A binder for this site has to solve two chemical problems at once: pairing with exposed carboxylates, which are costly to take out of water, and fitting a neighbouring surface of hydrophobic side chains and open backbone. The target is a PTS EIIA type-4 domain-containing protein from Gemmatimonadota, possibly a single domain of it, and the binder is an antibody Fv. Nothing here was measured: all structures and outcomes come from a structure prediction model.

Target sequence: MSDGVEQETPVRAIVAGHGTFASGIISAVDQITGRGGQFVAFSNTGLGLDDIQGTLAAALDASHARVIFTDLPAGSCTMAVRRMIRDRPGVLLVTGINLSLLLDFAMQDDADPAHAVQAALDRGRASMVVHGA

Starting design: VH: EVQLQESGPSLVKPSQTLSLTCSVTGDSITSGLWSWIRKFPGNKLEYMGYILQLGVTIYHPSLKSRISITRDTSKNQYYLQLNSVTTEDTATYYCASIEGDVWGAGTTVTVSS VL: DIVLTQSPATLSVTPGDSVSLSCRASQSVSDDLHWYQQKSHESPRLLIKYATQSVSGIPSRFSGSGSGTDFTLSINSVETEDFGMYFCQQSLRRPRTFGGGTKLEIK

Predicted complex (target, then binder):
Amino acid sequence: MSDGVEQETPVRAIVAGHGTFASGIISAVDQITGRGGQFVAFSNTGLGLDDIQGTLAAALDASHARVIFTDLPAGSCTMAVRRMIRDRPGVLLVTGINLSLLLDFAMQDDADPAHAVQAALDRGRASMVVHGA
Amino acid sequence: EVQLQESGPSLVKPSQTLSLTCSVTGDSITSGLWSWIRKFPGNKLEYMGYILQLGVTIYHPSLKSRISITRDTSKNQYYLQLNSVTTEDTATYYCASIEGDVWGAGTTVTVSS
Amino acid sequence: DIVLTQSPATLSVTPGDSVSLSCRASQSVSDDLHWYQQKSHESPRLLIKYATQSVSGIPSRFSGSGSGTDFTLSINSVETEDFGMYFCQQSLRRPRTFGGGTKLEIK
């Protein structure tokens, strides 16, 4: 009995955001590495807090993913995830992601989500530099 | 240029199952999020339920025991099934996108003996 | 359930008048409040999304304001085609709910 979610690929993480942010950034990871299949994309378009929270919870349950990436440090996706994971020990939220962060995560096959997330976060932060200043 | 069209019976007897179809053209049903909404006599609107990403279905709590919303991606259609209807289910039934920018024309269903 | 209370229930006006329609939520819906028009024998038409955002193809005389619990739809210089029912709808919390409607009719 399916909850309407059919996943045969081992999904490690969900990416959630506005518009086509999630599908777009996953597409870029896939083009560069061939590893975009680790991610499920979620868009908040047309959805309020309860629907975002409920859909992401279903996606976690169907995929066994332990990490959720969001586009912004605040906003409906991040708010929904923060509320949802209160009762889900071991699920990690990483907000305000960039491509370098997601690439690093995709290339790590570490079984420990907390270690993989921290390494990806460090790489993502380091990738933002100013030239010409 | 997405279009929605409801189809199904206009008359259903009490205790029977109401079954409606929404046909989607101009876009794939998997590219959007879809809902069923009804309007009772007296201009009261009720958001009956909807299909979200990954096929997650959400139902109004008062209908949860007797409603089913499903889809068939090969036919580009989604469906409403409402069991054990009463005269209080007499309404105009609409299919719509979840954003509310596209609606079907509506189909009036009367529940009567 | 979040109850949306629309007032007035009926508003009689002359074309050219400017009007405001009220929607009050029983608890905060943030800005997840949308306005629809429904004319006789037609499907609902989305006018304003997320309290204040314009919708493509909707005349600029329609505007929305408010957040939280108190919302207003404004029609600047009502035209004869504007008569009909107006509904607010919230999408923040389940179940999604509609207001009872305001009928805009010719005086």
């Amino acid at each position: 009995m399916s909850d309407g979610v059919e996943q045969e690929t081992p999904v490690r993480a969900i990416v959630a955001g506005h518009g086509t942010f999630a599908s777009g950034i996953i597409s870029a990871v896939d083009q560069i590495t061939g590893r975009g299949g680790q991610f499920v994309a979620f868009s908040n378009t047309g959805l309020g807090l309860d629907d975002i929270q409920g859909t992401l919870a279903a996606a976690l349950d169907a995929s066994h993913a332990r990490v959720i990436f969001t586009d912004l440090p605040a906003g409906s996706c991040t708010m929904a995830v923060r509320r949802m994971i209160r009762d889900r020990p071991g699920v990690l939220l990483v907000t305000g992601i960039n491509l370098s962060l997601l690439l690093d995560f995709a290339m790590q096959d570490d079984a420990d989500p907390a270690h993989a997330v921290q390494a990806a976060l460090d790489r993502g932060r380091a990738s933002m530099v100013v030239h010409g200043a | 240029e997405v279009q929605l069209q409801e189809s199904g019976p206009s008359l259903v007897k009490p205790s029977q199952t109401l079954s409606l179809t929404c046909s989607v053209t101009g876009d794939s049903i998997t590219s959007g999020l879809w809902s069923w909404i009804r309007k009772f006599p007296g201009n009261k609107l009720e958001y009956m339920g909807y299909i979200l990403q990954l096929g997650v279905t959400i139902y109004h709590p008062s209908l949860k025991s007797r409603i089913s919303i499903t889809r068939d991606t090969s036919k580009n259609q989604y469906y409403l099934q409402l069991n054990s209807v009463t005269t209080e289910d007499t309404a105009t039934y609409y299919c719509a996108s979840i954003e509310g920018d596209v609606w079907g024309a509506g189909t009036t269903v009367t529940v009567s003996s | 359930d979040i109850v949306l209370t629309q007032s007035p229930a009926t508003l009689s006006v002359t074309p050219g008048d400017s009007v405001s329609l009220s929607c009050r939520a029983s608890q905060s819906v943030s800005d997840d409040l949308h306005w629809y028009q429904q004319k006789s024998h037609e499907s609902p038409r989305l006018l304003i999304k997320y309290a204040t955002q314009s919708v493509s193809g909707i005349p600029s005389r329609f505007s929305g304001s408010g957040s939280g619990t108190d919302f207003t739809l404004s029609i600047n210089s009502v035209e004869t085609e504007d008569f009909g029912m107006y509904f607010c709808q919230q999408s923040l919390r389940r179940p999604r709910t509609f207001g009872g409607g305001t009928k805009l009719e010719i005086k």

HC and LC mark the binder's heavy and light chains, each numbered sequentially rather than by an antibody scheme. Residues without either mark belong to the target.

The site runs from a strand (V40 to S43) through a loop (N44 to G48) into a helix carrying D50, D51, T55 and A59. At the start, CDR-L3 meets the two aspartates with LC R93, LC R94 and LC R96, while CDR-H2 reaches from D51 across to the strand. Each trial applies one or more swaps to the running best, initially the starting design.

What does HC I58V do in CDR-H2? By the model, it makes the design more likely to bind. The isoleucine only grazes D51, and the valine, one carbon shorter but still branched, does the same. The contacts do not explain the gain. This variant becomes the running best.

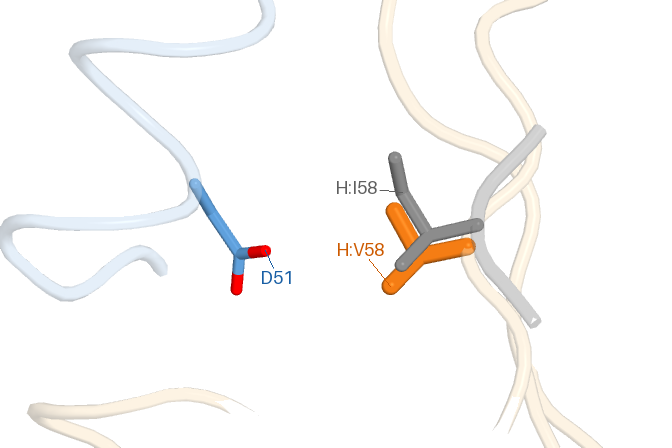
HC I58V near target D51, with the old side chain in gray, the new one in orange and target residues in blue. Dashes in these pictures mark polar contacts in a single prediction; the text goes by what most predictions agree on, which may be fewer bonds.

How does the design fare with HC L52N, in the same loop? It is far less likely to bind, the model says. The leucine rests against D51, whereas with asparagine the model cannot settle on a reliable complex, so there are no new contacts to read. The two side chains are similar in size, which suggests that the leucine's nonpolar surface matters even beside a charged residue. HC L52 stays.

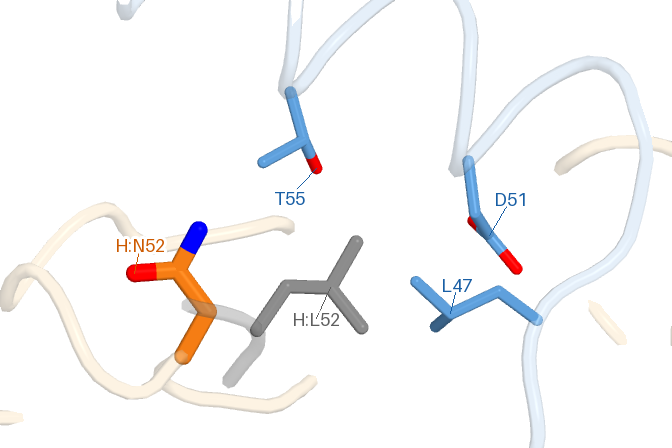
HC L52N with target L47, D51 and T55.

What follows from reversing a charge in CDR-L3 with LC R94D? The predicted likelihood of binding falls sharply. The arginine lies against D50, hydrogen-bonds to it through its backbone and forms a salt bridge with D51. The aspartate variant has no dependable placement on the target. A carboxylate here cannot make that bridge and is probably repelled by both target aspartates. The swap is dropped.

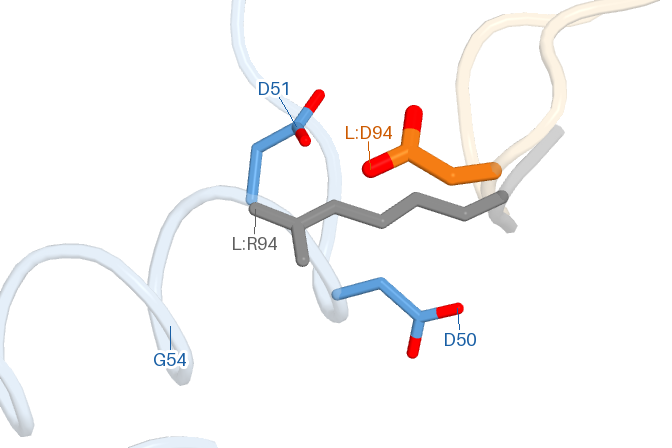
LC R94D, laid onto the earlier design's pose, with target D50, D51 and G54.

What happens when HC Q53R adds a positive charge to CDR-H2? The model rates this variant less likely to bind. The glutamine sits against F42 and hydrogen-bonds to the backbone of S43. Arginine merely brushes S43 and finds no salt bridge, and HC L52 loses its contact with D51. The edge of the strand seems to suit a compact, neutral amide better than a long cation. The glutamine is retained.

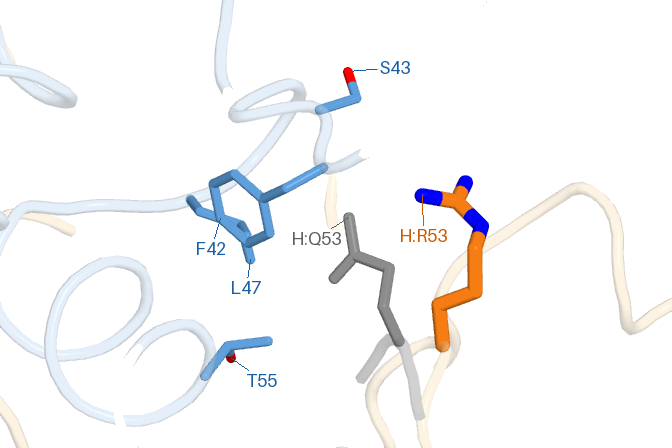
HC Q53R with target F42, S43, L47 and T55.

What is the combined effect of HC E99Q + LC D32Y + LC S91N? The design is about as likely to bind as before, by the model. In CDR-H3, HC Q99 touches T45 just as the glutamate does. In CDR-L1, LC Y32 settles against G48, where the aspartate only skims L47 and G48. In CDR-L3, LC N91 keeps the backbone hydrogen bond with G48 and adds a bond to the backbone of G46. Extra contacts thus bring no net gain, although the swaps could be offsetting one another. None is carried forward.

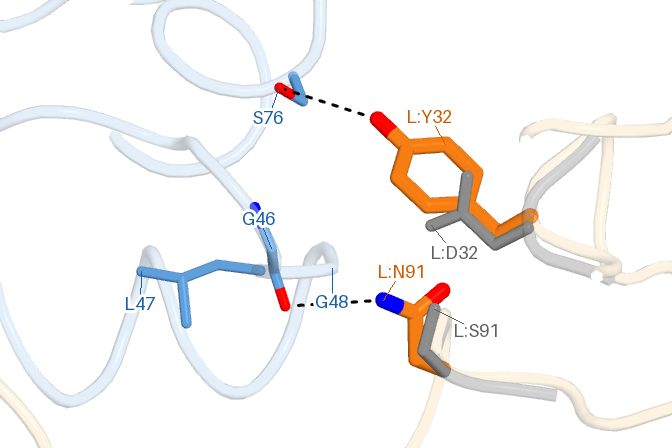
LC S91N and LC D32Y with target G46, L47, G48 and S76.

How does an aromatic ring do in CDR-H2, with HC L54F? Binding becomes more likely in the prediction. In the running best, the leucine's only firm contact is A59. Phenylalanine reaches V40, T55 and A59, spanning strand and helix, and nearby HC V56 now lies against T55. The broader ring probably covers more of this largely nonpolar patch. The swap joins HC I58V in the running best.

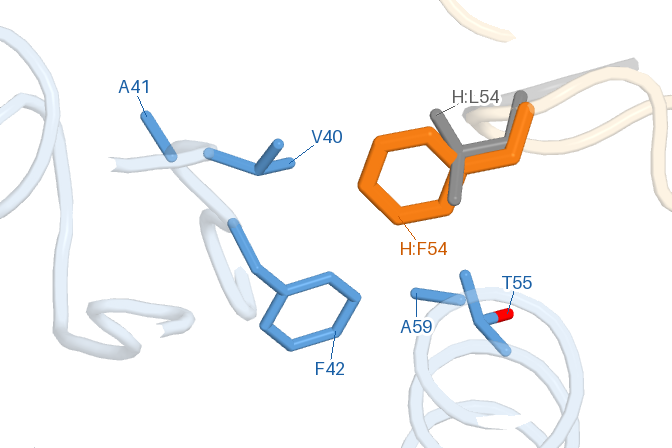
HC L54F with target V40, A41, F42, T55 and A59.

What does LC A51V bring to CDR-L2? The modelled likelihood of binding is essentially unchanged. Neither alanine nor valine keeps up any contact with the target, so the added carbons have no target surface to bury. The running best keeps its alanine.

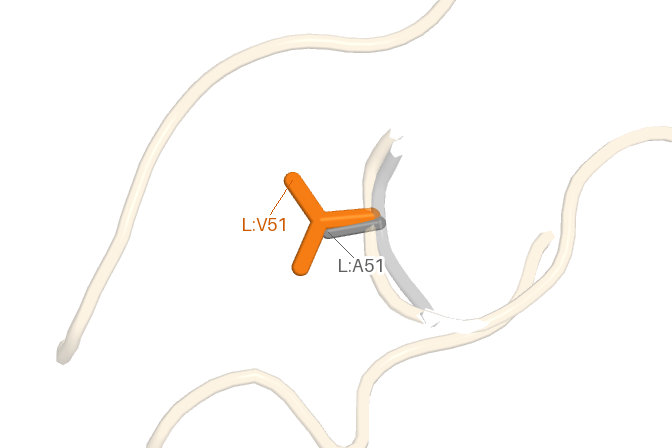
LC A51V, with no target residue close enough to be drawn.

Where does HC Q53L leave the design? It is less likely to bind, according to the model. Leucine cannot make the glutamine's hydrogen bond to the S43 backbone, and it has only glancing contact with F42 and T55. HC V56 also loses its hold on T55. Since arginine and leucine both fall short, this position appears to need an amide of the right reach, which can bond to the strand while lying against F42. HC Q53 remains.

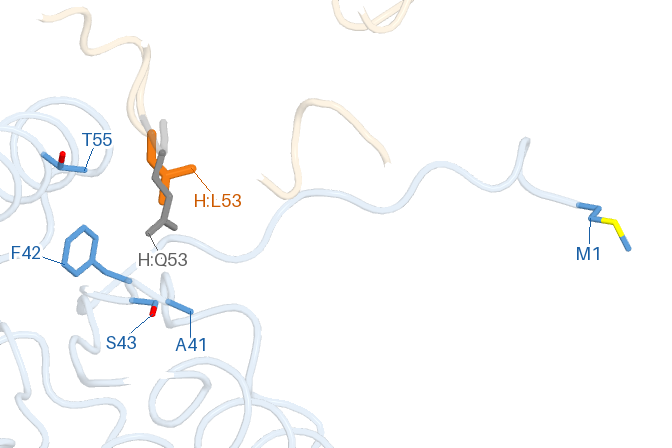
HC Q53L with target A41, F42, S43 and T55.

What comes of removing a CDR-H2 side chain with HC V56G? The model finds the result less likely to bind. The valine rests on T55, while glycine makes no lasting contact. Two more interactions disappear: HC L52 against D51, and the hydrogen bond from HC Q53 to S43. Glycine allows more backbone freedom, so the valine may be steadying the loop as well as touching the helix. It is kept.

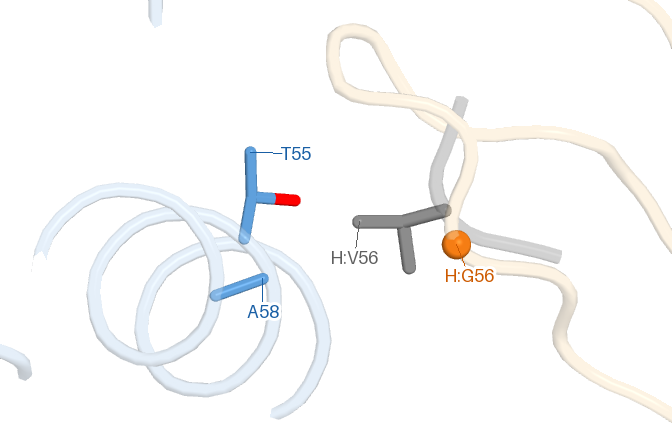
HC V56G with target T55 and A58.

How do HC T57I + HC I98V + LC S91T perform together? The model judges this design more likely to bind. HC position 57, in CDR-H2, has no persistent target contact with either side chain. HC position 98, in CDR-H3, stays at the fringe of G46 and L47. LC T91 makes a backbone-to-backbone hydrogen bond with G48, which the serine only grazes in the running best, and LC Y50 in CDR-L2 gains a bond to the G46 backbone.

Glycines leave their backbone accessible, so a closer fit to this target loop is a plausible explanation, but no single swap can be credited. All three enter the running best.

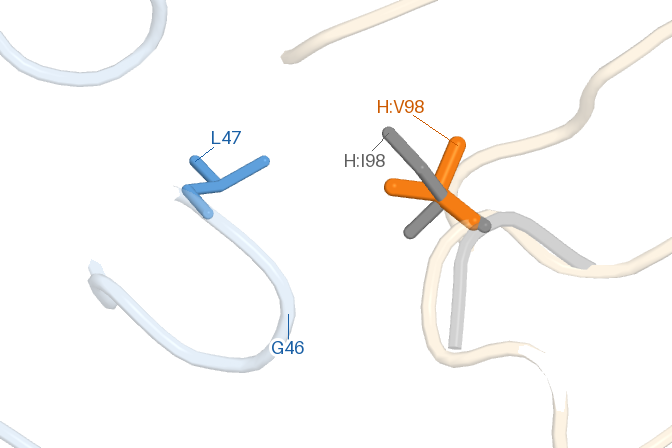
HC I98V with target G46 and L47.

What does adding a hydroxyl with HC F54Y do? It leaves the design less likely to bind, by the model. Phenylalanine now contacts V40, F42, T55 and A59. Tyrosine keeps three of these and hydrogen-bonds to the A41 backbone, but loses F42. HC Q53 gives up its own bond to A41 and its contact with F42, and HC L33 in CDR-H1 comes away from L47. The new hydrogen bond seems to replace an existing one at a cost in packing. Phenylalanine stays.

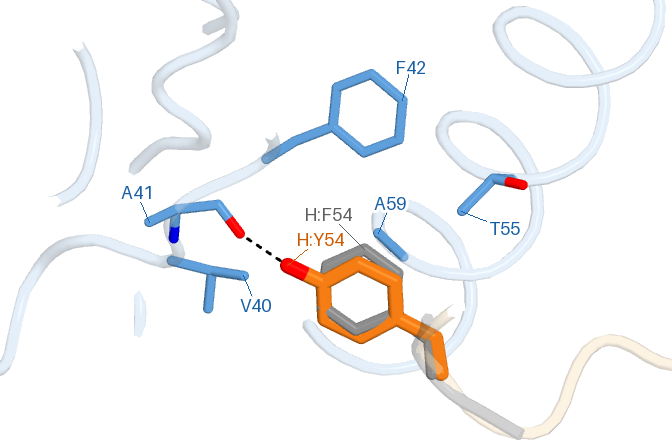
HC F54Y with target V40, A41, F42, T55 and A59.

How does the CDR-L3 swap LC R94Y turn out? The variant is predicted to be far less likely to bind. Tyrosine preserves both the backbone hydrogen bond to D50 and the packing against it, but the salt bridge with D51 is gone. Unlike aspartate, it brings no repelling charge, so the two variants together point to the positive charge itself as the important feature. The arginine is retained.

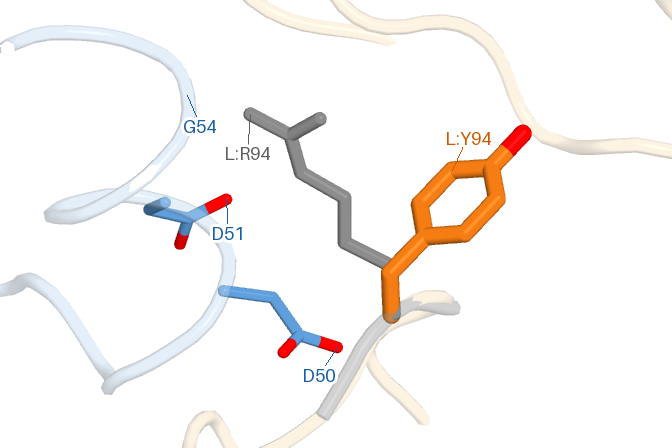
LC R94Y with target D50, D51 and G54.

What happens with HC L52R, next to D51? The model makes binding much less likely. The leucine's snug contact with D51 gives way to a complex too uncertain to interpret. A salt bridge is conceivable, but D51 already pairs with LC R94 and LC R96 and hydrogen-bonds to HC Y50, so another arginine may only crowd it. With the asparagine result, this suggests a need for a moderately sized nonpolar side chain. The running best is unchanged.

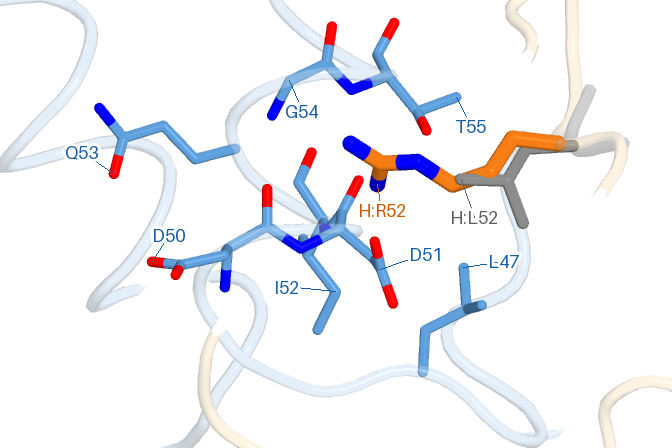
HC L52R, laid onto the earlier design's pose, with target L47, D50, D51 and T55 among the residues drawn.

What is the effect of a carboxylate in CDR-H2, through HC F54D? The design becomes far less likely to bind in the model. The ring covers V40, F42, T55 and A59, while the aspartate variant yields no trustworthy binding arrangement. Aspartate is probably too short to cover the patch, and burying its charge there would cost hydration with no positive partner in return. The swap is set aside.

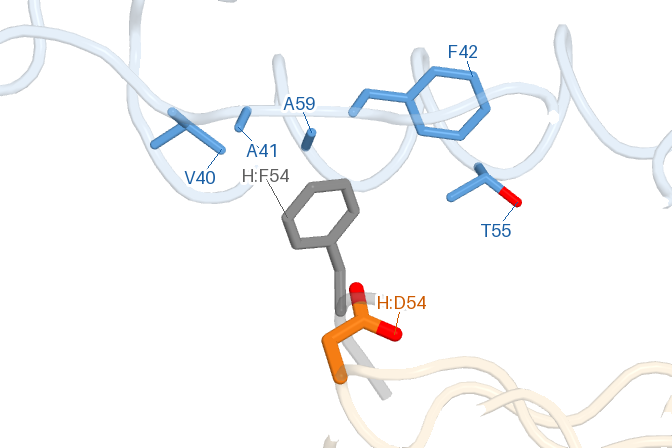
HC F54D, laid onto the earlier design's pose, with target V40, A41, F42, T55 and A59.

And how does a larger ring fare, with HC F54W? By the model, it is less likely to bind than the running best. Tryptophan keeps all of the phenylalanine's partners and adds L56, while HC R71 gains a salt bridge with D3. These contacts do not account for the decline, though the bulkier ring may fit with some strain. Phenylalanine is kept, having outdone leucine, tyrosine, aspartate and tryptophan.

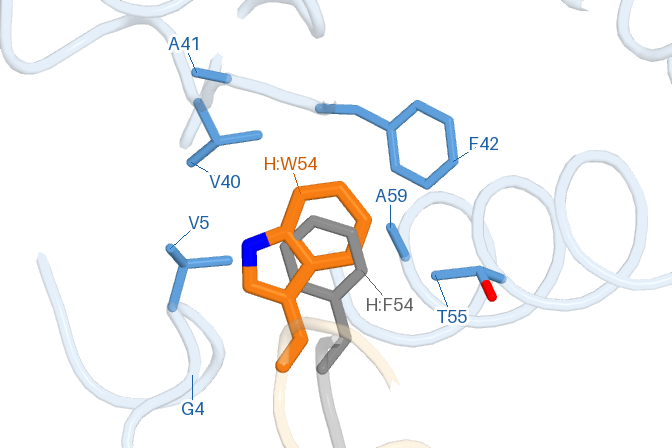
HC F54W with target V5, V40, F42, T55 and A59 among the residues drawn.

The best design overall carries HC L54F + HC T57I + HC I58V + HC I98V + LC S91T. The model is confident of its interface and rates it far more likely to bind than the starting design.

Final design: VH: EVQLQESGPSLVKPSQTLSLTCSVTGDSITSGLWSWIRKFPGNKLEYMGYILQFGVIVYHPSLKSRISITRDTSKNQYYLQLNSVTTEDTATYYCASVEGDVWGAGTTVTVSS VL: DIVLTQSPATLSVTPGDSVSLSCRASQSVSDDLHWYQQKSHESPRLLIKYATQSVSGIPSRFSGSGSGTDFTLSINSVETEDFGMYFCQQTLRRPRTFGGGTKLEIK

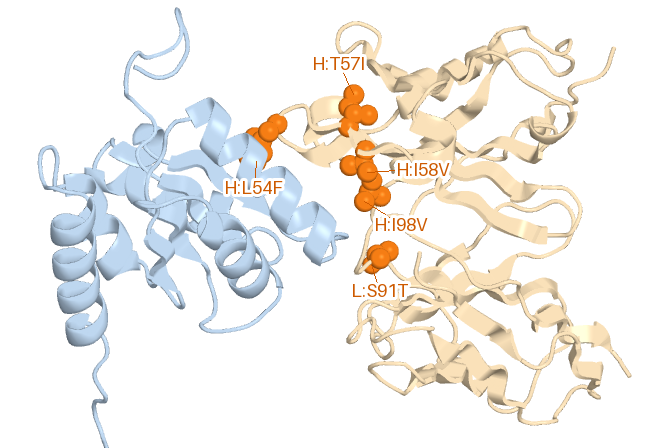
The whole final complex, with the target in pale blue, the binder in pale orange and side chains that differ from the start as orange spheres.

The predictions favor a binder that meets the target's aspartates with positive charge from CDR-L3. LC R94 and LC R96 pair with D51, and LC R93 pairs with D50 despite lying near target R83. Of these, only LC R94 is varied, and it tolerates neither an acid nor a neutral ring. The glycine-rich loop is held through its backbone: G46 by LC Y50 and LC R96, and G48 by LC T91, with LC L92 continuing the bonding along L49 and D50.

In CDR-H2, the predictions favor nonpolar HC L52 against D51, the amide of HC Q53 along the backbone of A41 and S43, the plain ring of HC F54 over V40, F42, T55 and A59, and HC V56 against T55. They disfavor a polar or charged side chain at HC 52, arginine or leucine at HC 53, a charge, hydroxyl or larger ring at HC 54, and glycine at HC 56. Added contacts alone are a poor guide here, since a swap can gain them without making predicted binding any more likely.